# Mutating a nanobody against Pseudomonas phosphoglycerate mutase

The nanobody covers a patch of Pseudomonas phosphoglycerate mutase made of a helix, a neighbouring strand and nearby loops, where nonpolar and acidic side chains lie close together. All structures and binding outcomes here are computational predictions, and none has been measured.

Target sequence: MPTRLSFISHARTEAQRQGRFALDEPPEPKSLEKAALIASALKKPVRILCAPEARTLQTAHALGGEIEIIPELEDYDAGDWKGHSLADLQQNIPQALAEWINSPDKAPHGGETVNELCVRVGTWLDSFREEGHFAVVTHPFVIRAAILHALQASTASFNLIDIEPLAIVDLRFNERWRLRF

Starting nanobody: EVQLVESGGGLVQPGGSLRLSCAASGFTSDLTAAAWFRQAPGKEREGVSGISLEFGATYYADSVKGRFTISSDNAKNTVYLQMNSLRPEDTAVYYCARIRNYGSAGYKPSSWDYWGKGTLVTVSS

A model of the two together, with the target as the first chain:
């Protein structure tokens, strides 16, 4: 029986609406309503693997089903840049922002590097041994890392992938992870 | 003022079962999650299992999945850890922990606000 992971990006937050690095905040109520509509299309009972943050837990709760917390799926640690917009960073510290964009082994914000995130997520994917279909509720940056891992792509491509709120990305395992549209 | 009291530890043979309890008292209304940690001699304290008190979402370390079950009784402010199929490597002091306010359910000890004194579990033939 093959393994299928349907990665679901959490419902939209105010930080996302404002173009800011993520904060510890709940999703917007209108976006949670959309998550509930996605739940009506899911096969029941839903097996949910969920990142530990409030924004992912509330999204997973709206989907319904049994929720298992997976710490390895926690959001990228953006360090001192949490809550700051890309526009403000470009204006006030453009050299640091350029470093982050161009060097996936650097973390000018003091948190994780992009390479460290990709290793954490890729290691979890390669350690996953359960068969069947799971919903995986997590964060845009984690989903980017999962895609790069499945494609064996360069981590330099990290910022070329946009994951919208409630986007669904399908990864399937048959001897190796494959991205499925 | 928040106090956590563990009970249910003891000596058990491999393959046996124990049920740990953790009763909370004091100002508990904004405690949002509970967890069990354990510390074996000479090792760091590690996360074993956790539960969201609001949503019922659960965490299990890989080493205990399928053998341990966490549950809560919110009316009694008590969290339980049912431990089945115990192995010698489960020998440790088990600690109950609670976290105030909504936040990451990171299972590192530094993320948790309140701790019990621990209860010893020994698995030995």
């Amino acid at each position: 029986m093959p393994t299928r992971l349907s990665f679901i990006s959490h419902a939209r937050t105010e930080a996302q609406r404002q173009g800011r690095f993520a904060l510890d905040e709940p999703p917007e109520p209108k976006s949670l309503e959309k998550a509930a509509l996605i739940a009506s299309a899911l096969k029941k009972p839903v097996r949910i693997l969920c990142a530990p943050e409030a924004r992912t837990l509330q999204t997973a709760h709206a989907l319904g089903g049994e929720i298992e917390i997976i710490p390895e799926l926690e959001d990228y640690d953006a360090g001192d840049w949490k809550g700051h917009s890309l526009a403000d960073l470009q204006q006030n510290i453009p050299q640091a922002l350029a470093e982050w964009i161009n060097s996936p082994d650097k973390a000018p914000h003091g948190g994780e590097t992009v390479n460290e995130l990709c290793v954490r997520v890729g290691t979890w994917l390669d350690s996953f041994r359960e068969e069947g279909h799971f919903a995986v509720v997590t964060h845009p940056f984690v989903i980017r890392a999962a895609i790069l891992h499945a494609l064996q792509a360069s981590t330099a491509s990290f910022n070329l992938i946009d994951i919208e709120p409630l986007a669904i990305v399908d990864l399937r395992f048959n001897e190796r992870w494959r991205l499925r549209f | 003022e928040v106090q956590l009291v563990e009970s249910g530890g003891g000596l058990v043979q491999p393959g046996g079962s124990l049920r740990l309890s953790c009763a909370a008292s004091g100002f508990t209304s904004d405690l949002t999650a509970a967890a069990w940690f354990r510390q074996a001699p000479g090792k760091e304290r590690e996360g074993v299992s956790g539960i969201s008190l609001e949503f019922g979402a659960t965490y299990y370390a890989d080493s205990v999945k399928g053998r341990f079950t966490i549950s809560s009784d919110n009316a009694k402010n008590t969290v339980y850890l049912q431990m089945n199929s115990l192995r010698p490597e489960d020998t440790a002091v088990y600690y109950c922990a609670r976290i105030r306010n909504y936040g990451s359910a990171g299972y590192k000890p530094s993320s948790w606000d309140y701790w019990g004194k621990g209860t010893l579990v020994t698995v030995s033939s």

Numbering is sequential along each chain, without an antibody numbering scheme. Each step tests a mutation on the baseline, the best design so far.

## Step 1: Y102Q

What happens when CDR3's Tyr102, which rests against target Ala54, becomes glutamine? Predicted binding is about the same, and the baseline stays. Gln102 finds no lasting contact, so the ring seems dispensable in this design.

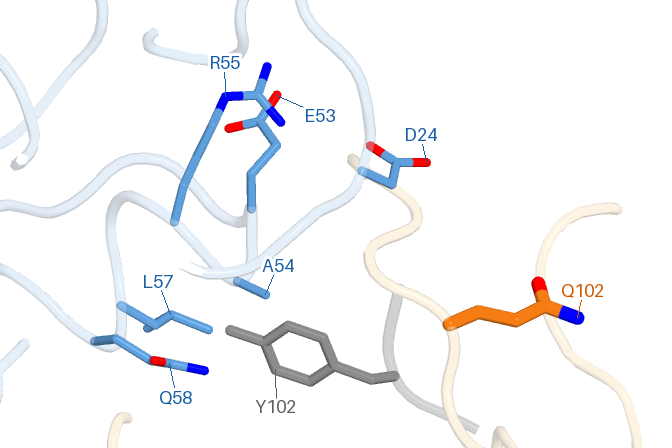
Y102Q near target Glu53, Ala54 and Leu57, with the old side chain gray, the new one orange and target residues blue. The close-ups each come from a single predicted structure, whose polar contacts are dashed; some don't hold up in repeat predictions, and the text doesn't count them.

## Step 2: Y59W

CDR2's Tyr59 lies against target Ile69 and Pro71; how does tryptophan compare? It comes out level in the prediction and is not kept. Trp59 touches the same residues, suggesting that either aromatic ring can cover this nonpolar spot.

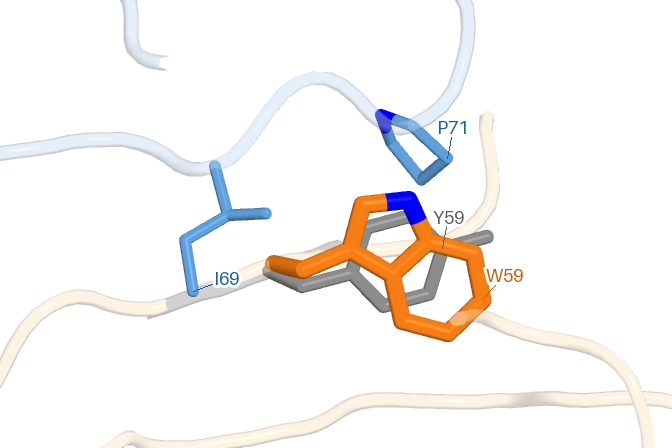
Y59W with target Ile69 and Pro71.

## Step 3: S104T

What does threonine do in place of CDR3's Ser104, which grazes target Pro52? Predicted binding hardly changes, so serine stays. Thr104 leans on target Glu53, apparently finding room for its extra methyl group without gaining much from it.

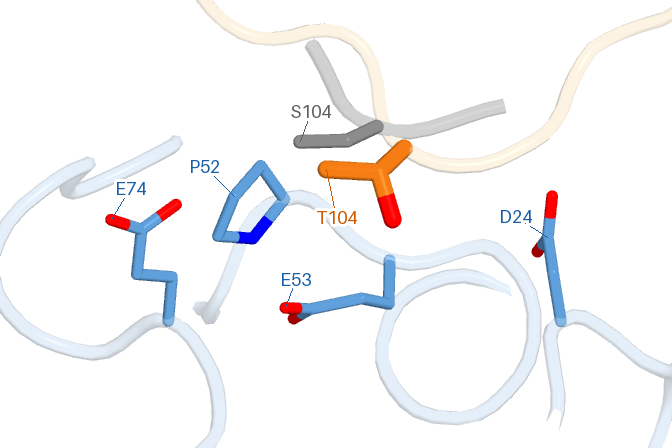
S104T near target Pro52, Glu53 and Glu74.

## Step 4: S104D

And if the same Ser104, at the edge of target Pro52, becomes aspartate? The mutation is predicted to impair binding severely and is dropped. No reliable pose emerges. Unlike neutral serine or threonine, aspartate may be repelled by the target's nearby Glu53 and Glu74.

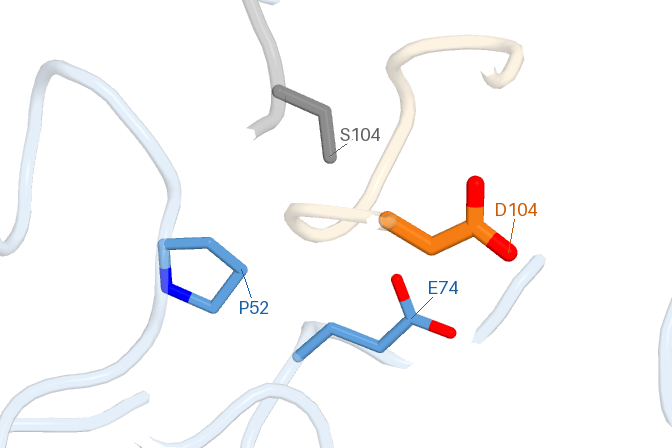
S104D laid onto the earlier design's pose, with target Pro52 and Glu74.

## Step 5: A105N

CDR3's Ala105 also just brushes target Pro52; what does asparagine change? The prediction shows no real difference, and alanine stays. Asn105 only skims target Glu74, so its amide probably lacks a firm partner.

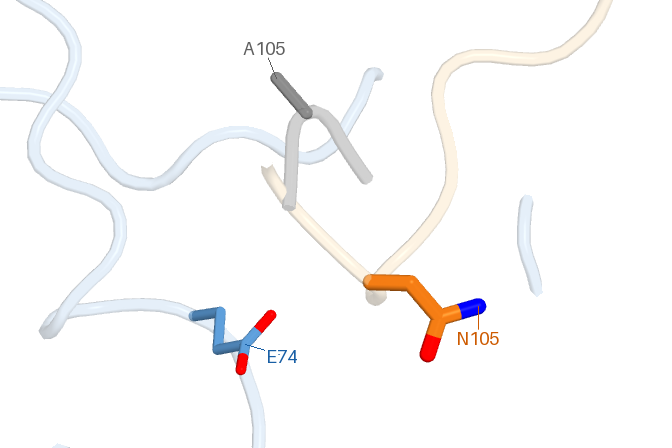
A105N near target Glu74, with the old binder laid onto the new pose.

## Step 6: F55R

How does arginine fare in place of CDR2's Phe55, which lies against Gln58 and His61 on the target helix? It comes out far behind in the prediction and is discarded. The complex cannot be modelled with confidence. A flexible, charged side chain may be a poor substitute for a flat nonpolar ring against this helix.

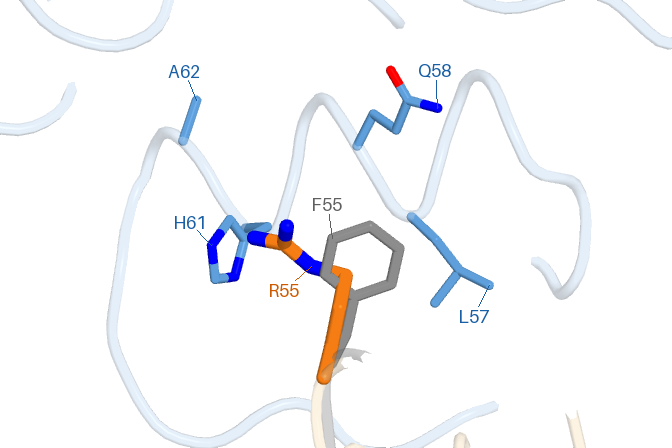
F55R laid onto the earlier design's pose, with target Leu57, Gln58 and His61.

## Step 7: A57S

CDR2's Ala57 nestles against Ile67 and Ile69 of the target strand; what follows from making it serine? The variant is predicted to bind much worse, so alanine remains. Its placement is uncertain, but a hydroxyl between isoleucines would plausibly lose its water without gaining a hydrogen bond.

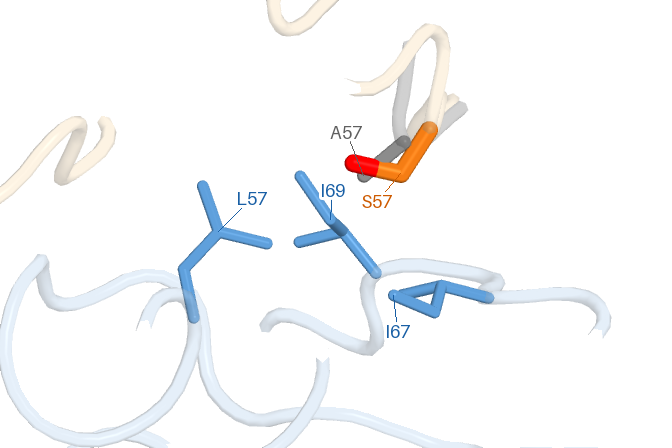
A57S among target Leu57, Ile67 and Ile69.

## Step 8: G103L

What if CDR3's Gly103, in faint contact with target Pro52, becomes leucine? Predicted binding holds steady, and the baseline is unchanged. Leu103 does settle against Pro52, though the added packing may be offset by lost backbone freedom.

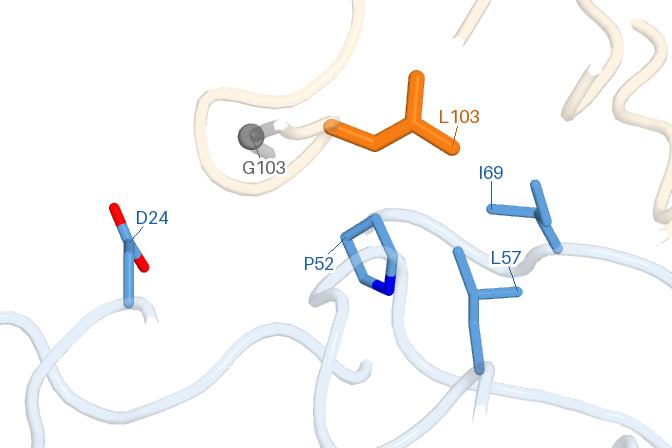
G103L near target Pro52, Leu57 and Ile69.

## Step 9: F55G

What is the effect of replacing the binder's Phe55, set against target Gln58 and His61, with glycine? This is predicted to impair binding greatly and is not kept. No dependable pose results. Together with the arginine variant, this suggests that the ring itself helps seat CDR2.

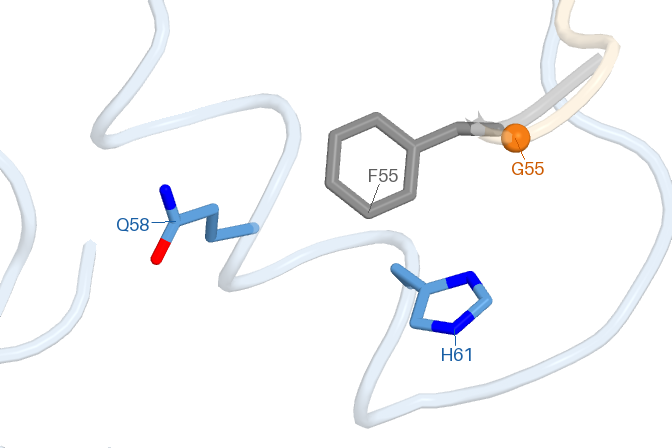
F55G laid onto the earlier design's pose, with target Gln58 and His61.

## Step 10: Y107S

CDR3's Tyr107 rests on target Pro71; how does serine compare? It comes out far ahead in the prediction, and Y107S becomes the baseline. Ser107 still touches Pro71, while the binder's Lys108 gains a salt bridge to target Glu74. The binder's Thr58 loses its backbone hydrogen bond to target Ile67 but keeps the one to Ile69. Removing the bulky ring may let CDR3 shift and bring the opposite charges together.

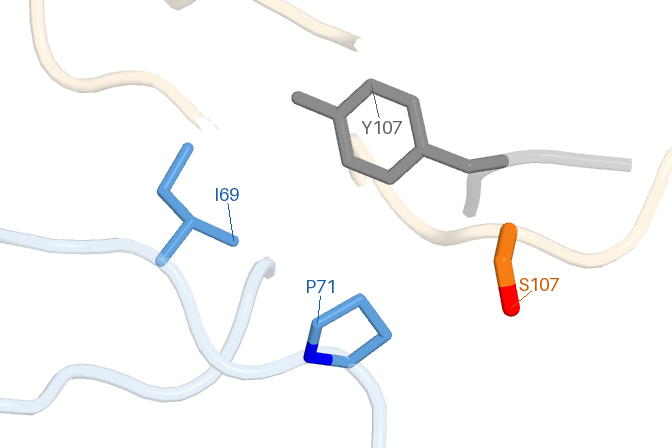
Y107S with target Ile69 and Pro71.

## Step 11: Y102V

The binder's Tyr102 now touches target Asp24, Glu25, Pro26 and Ala54; what does valine do here? The variant is predicted to bind far worse and is set aside, with no trustworthy pose. Short, branched valine may lack the reach or backbone preferences that tyrosine and glutamine offer. Glutamine was tested on the earlier baseline, however, so the ring may simply matter more now.

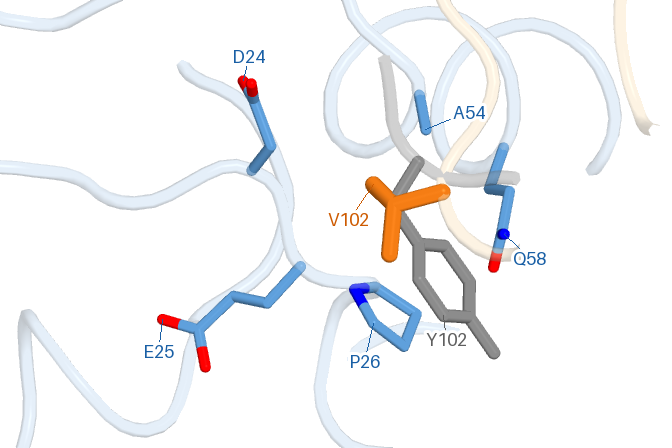
Y102V near target Asp24, Glu25, Pro26 and Ala54.

## Step 12: T32F

What happens when CDR1's Thr32, which has no regular contact with the target, becomes phenylalanine? The two come out about even in the prediction, so the baseline stays. Phe32 reaches target Ala54 and Leu57, and the binder's Gly103 gains a backbone hydrogen bond to Ala54. These contacts look favorable, leaving the flat result unexplained.

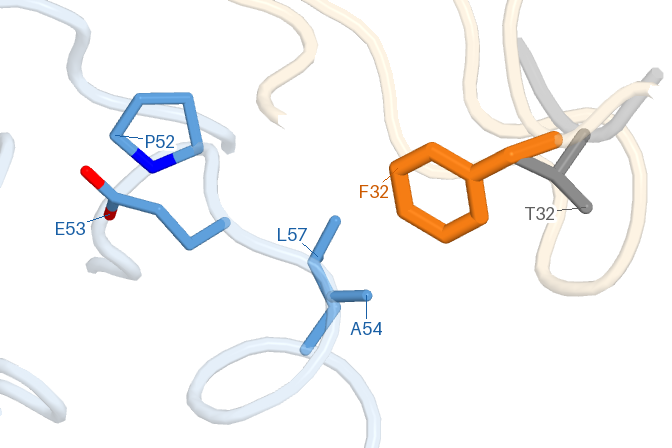
T32F near target Pro52, Glu53, Ala54 and Leu57.

## Step 13: W112Y

CDR3's Trp112 makes no consistent contact with the target; what comes of changing it to tyrosine? The mutation is predicted to improve binding, making Y107S/W112Y the baseline. Tyr112 also stays off the target, and the salt bridge from framework Lys65 to target Glu68 disappears. The contacts do not explain the gain, which might arise indirectly through the shape of CDR3.

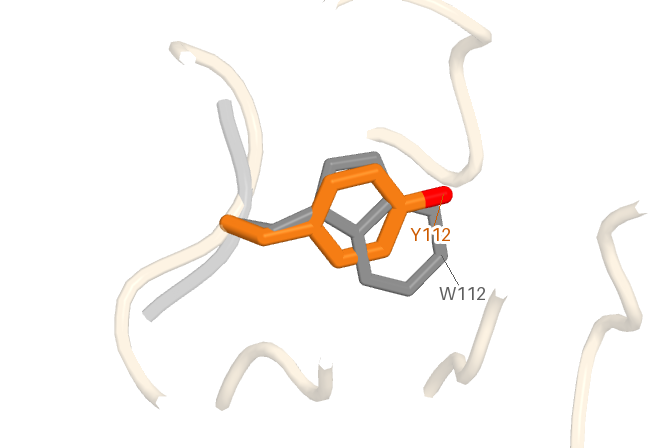
W112Y, with no target residue close enough to be drawn.

## Step 14: Y59I

How does isoleucine serve in place of the binder's Tyr59, which covers target Ile69 and Pro71? It falls far behind in the prediction, and tyrosine stays. The pose becomes unreliable. Since tryptophan was tolerated earlier, this spot may need a broad ring, with nonpolar character alone being insufficient.

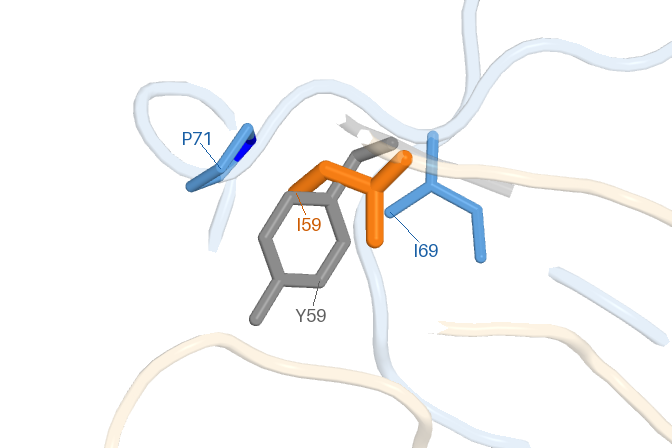
Y59I with target Ile69 and Pro71.

## Step 15: F55A

The binder's Phe55 now lies on target Leu57, Gln58 and His61; what changes with alanine? The variant is predicted to bind much worse and is dropped. Ala55 only grazes Leu57 and His61. Like glycine, it probably leaves the helix uncovered, while arginine has the length but apparently the wrong shape or charge.

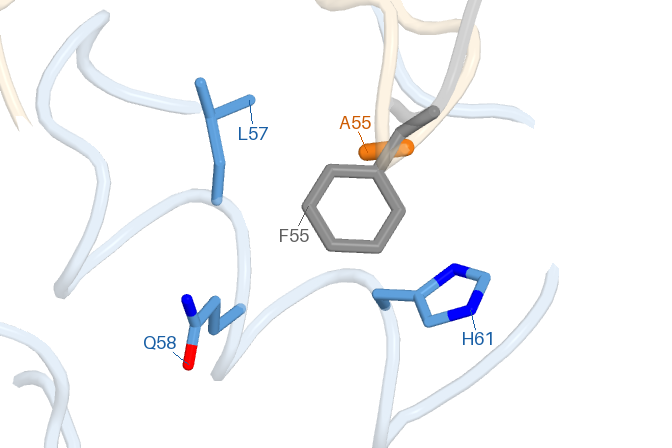
F55A with target Leu57, Gln58 and His61.

## Step 16: T32F

The binder's Thr32 still has no lasting target contact; how does phenylalanine fare on the present baseline? It comes out ahead in the prediction and is carried forward. As before, Phe32 meets target Ala54 and Leu57, and the binder's Gly103 forms a backbone hydrogen bond with Ala54. The binder's Tyr102 loses touch with target Asp24. Covering the nonpolar helix face probably helps, but only W112Y distinguishes this step from step 12. The benefit may depend on that mutation, though the contacts do not show how.

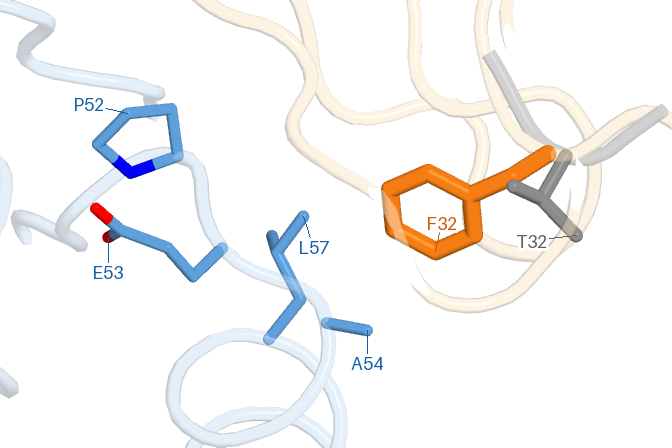
T32F with target Pro52, Glu53, Ala54 and Leu57.

## Step 17: Y59L

What if leucine replaces the binder's Tyr59 against target Ile69 and Pro71? This is predicted to impair binding sharply, so the baseline stays. No convincing pose is found. Leucine branches differently from isoleucine yet fares similarly, again pointing to a need for an aromatic face.

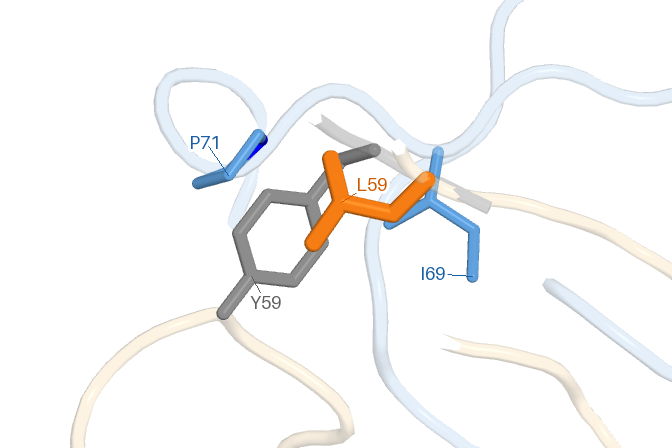
Y59L with target Ile69 and Pro71.

## T32F/Y107S/W112Y

The best design overall carries T32F/Y107S/W112Y. It is predicted to bind far better than the starting nanobody, and its interface is modelled with confidence.

Final nanobody: EVQLVESGGGLVQPGGSLRLSCAASGFTSDLFAAAWFRQAPGKEREGVSGISLEFGATYYADSVKGRFTISSDNAKNTVYLQMNSLRPEDTAVYYCARIRNYGSAGSKPSSYDYWGKGTLVTVSS

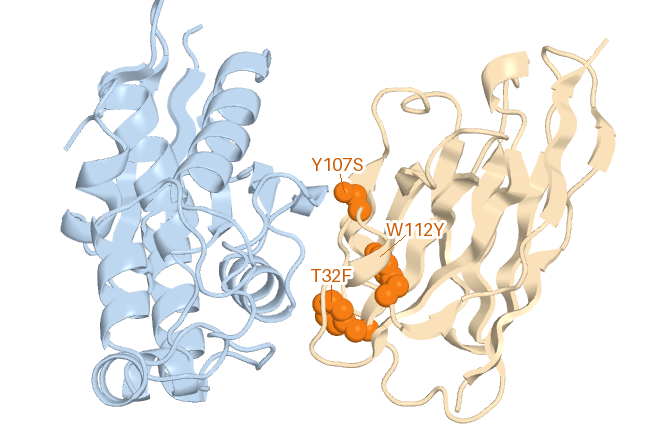
The whole final complex, with the target pale blue, the binder pale orange and side chains that differ from the start as orange spheres.

## What this target wants from a binder

The predictions favor a CDR2 with Phe55 against target Leu57, Gln58 and His61, small nonpolar Ala57 against target Ile67 and Ile69, and an aromatic residue at 59 over target Ile69 and Pro71. The binder's Thr58 adds a backbone hydrogen bond to that strand.

In CDR3, they favor small Ser107 beside target Pro71, with Lys108 pairing with target Glu74. The binder's Tyr102 covers target Glu25, Pro26 and Ala54, while its Gly103 and Ala105 form backbone hydrogen bonds with target Ala54 and Pro52, respectively. Tyr112 is favored away from the interface, and alongside it, CDR1's Phe32 on target Ala54 and Leu57.

On the binder, the predictions argue against arginine or tiny residues at 55, serine at 57, leucine or isoleucine at 59, valine at 102, and aspartate at 104, near the target's glutamates.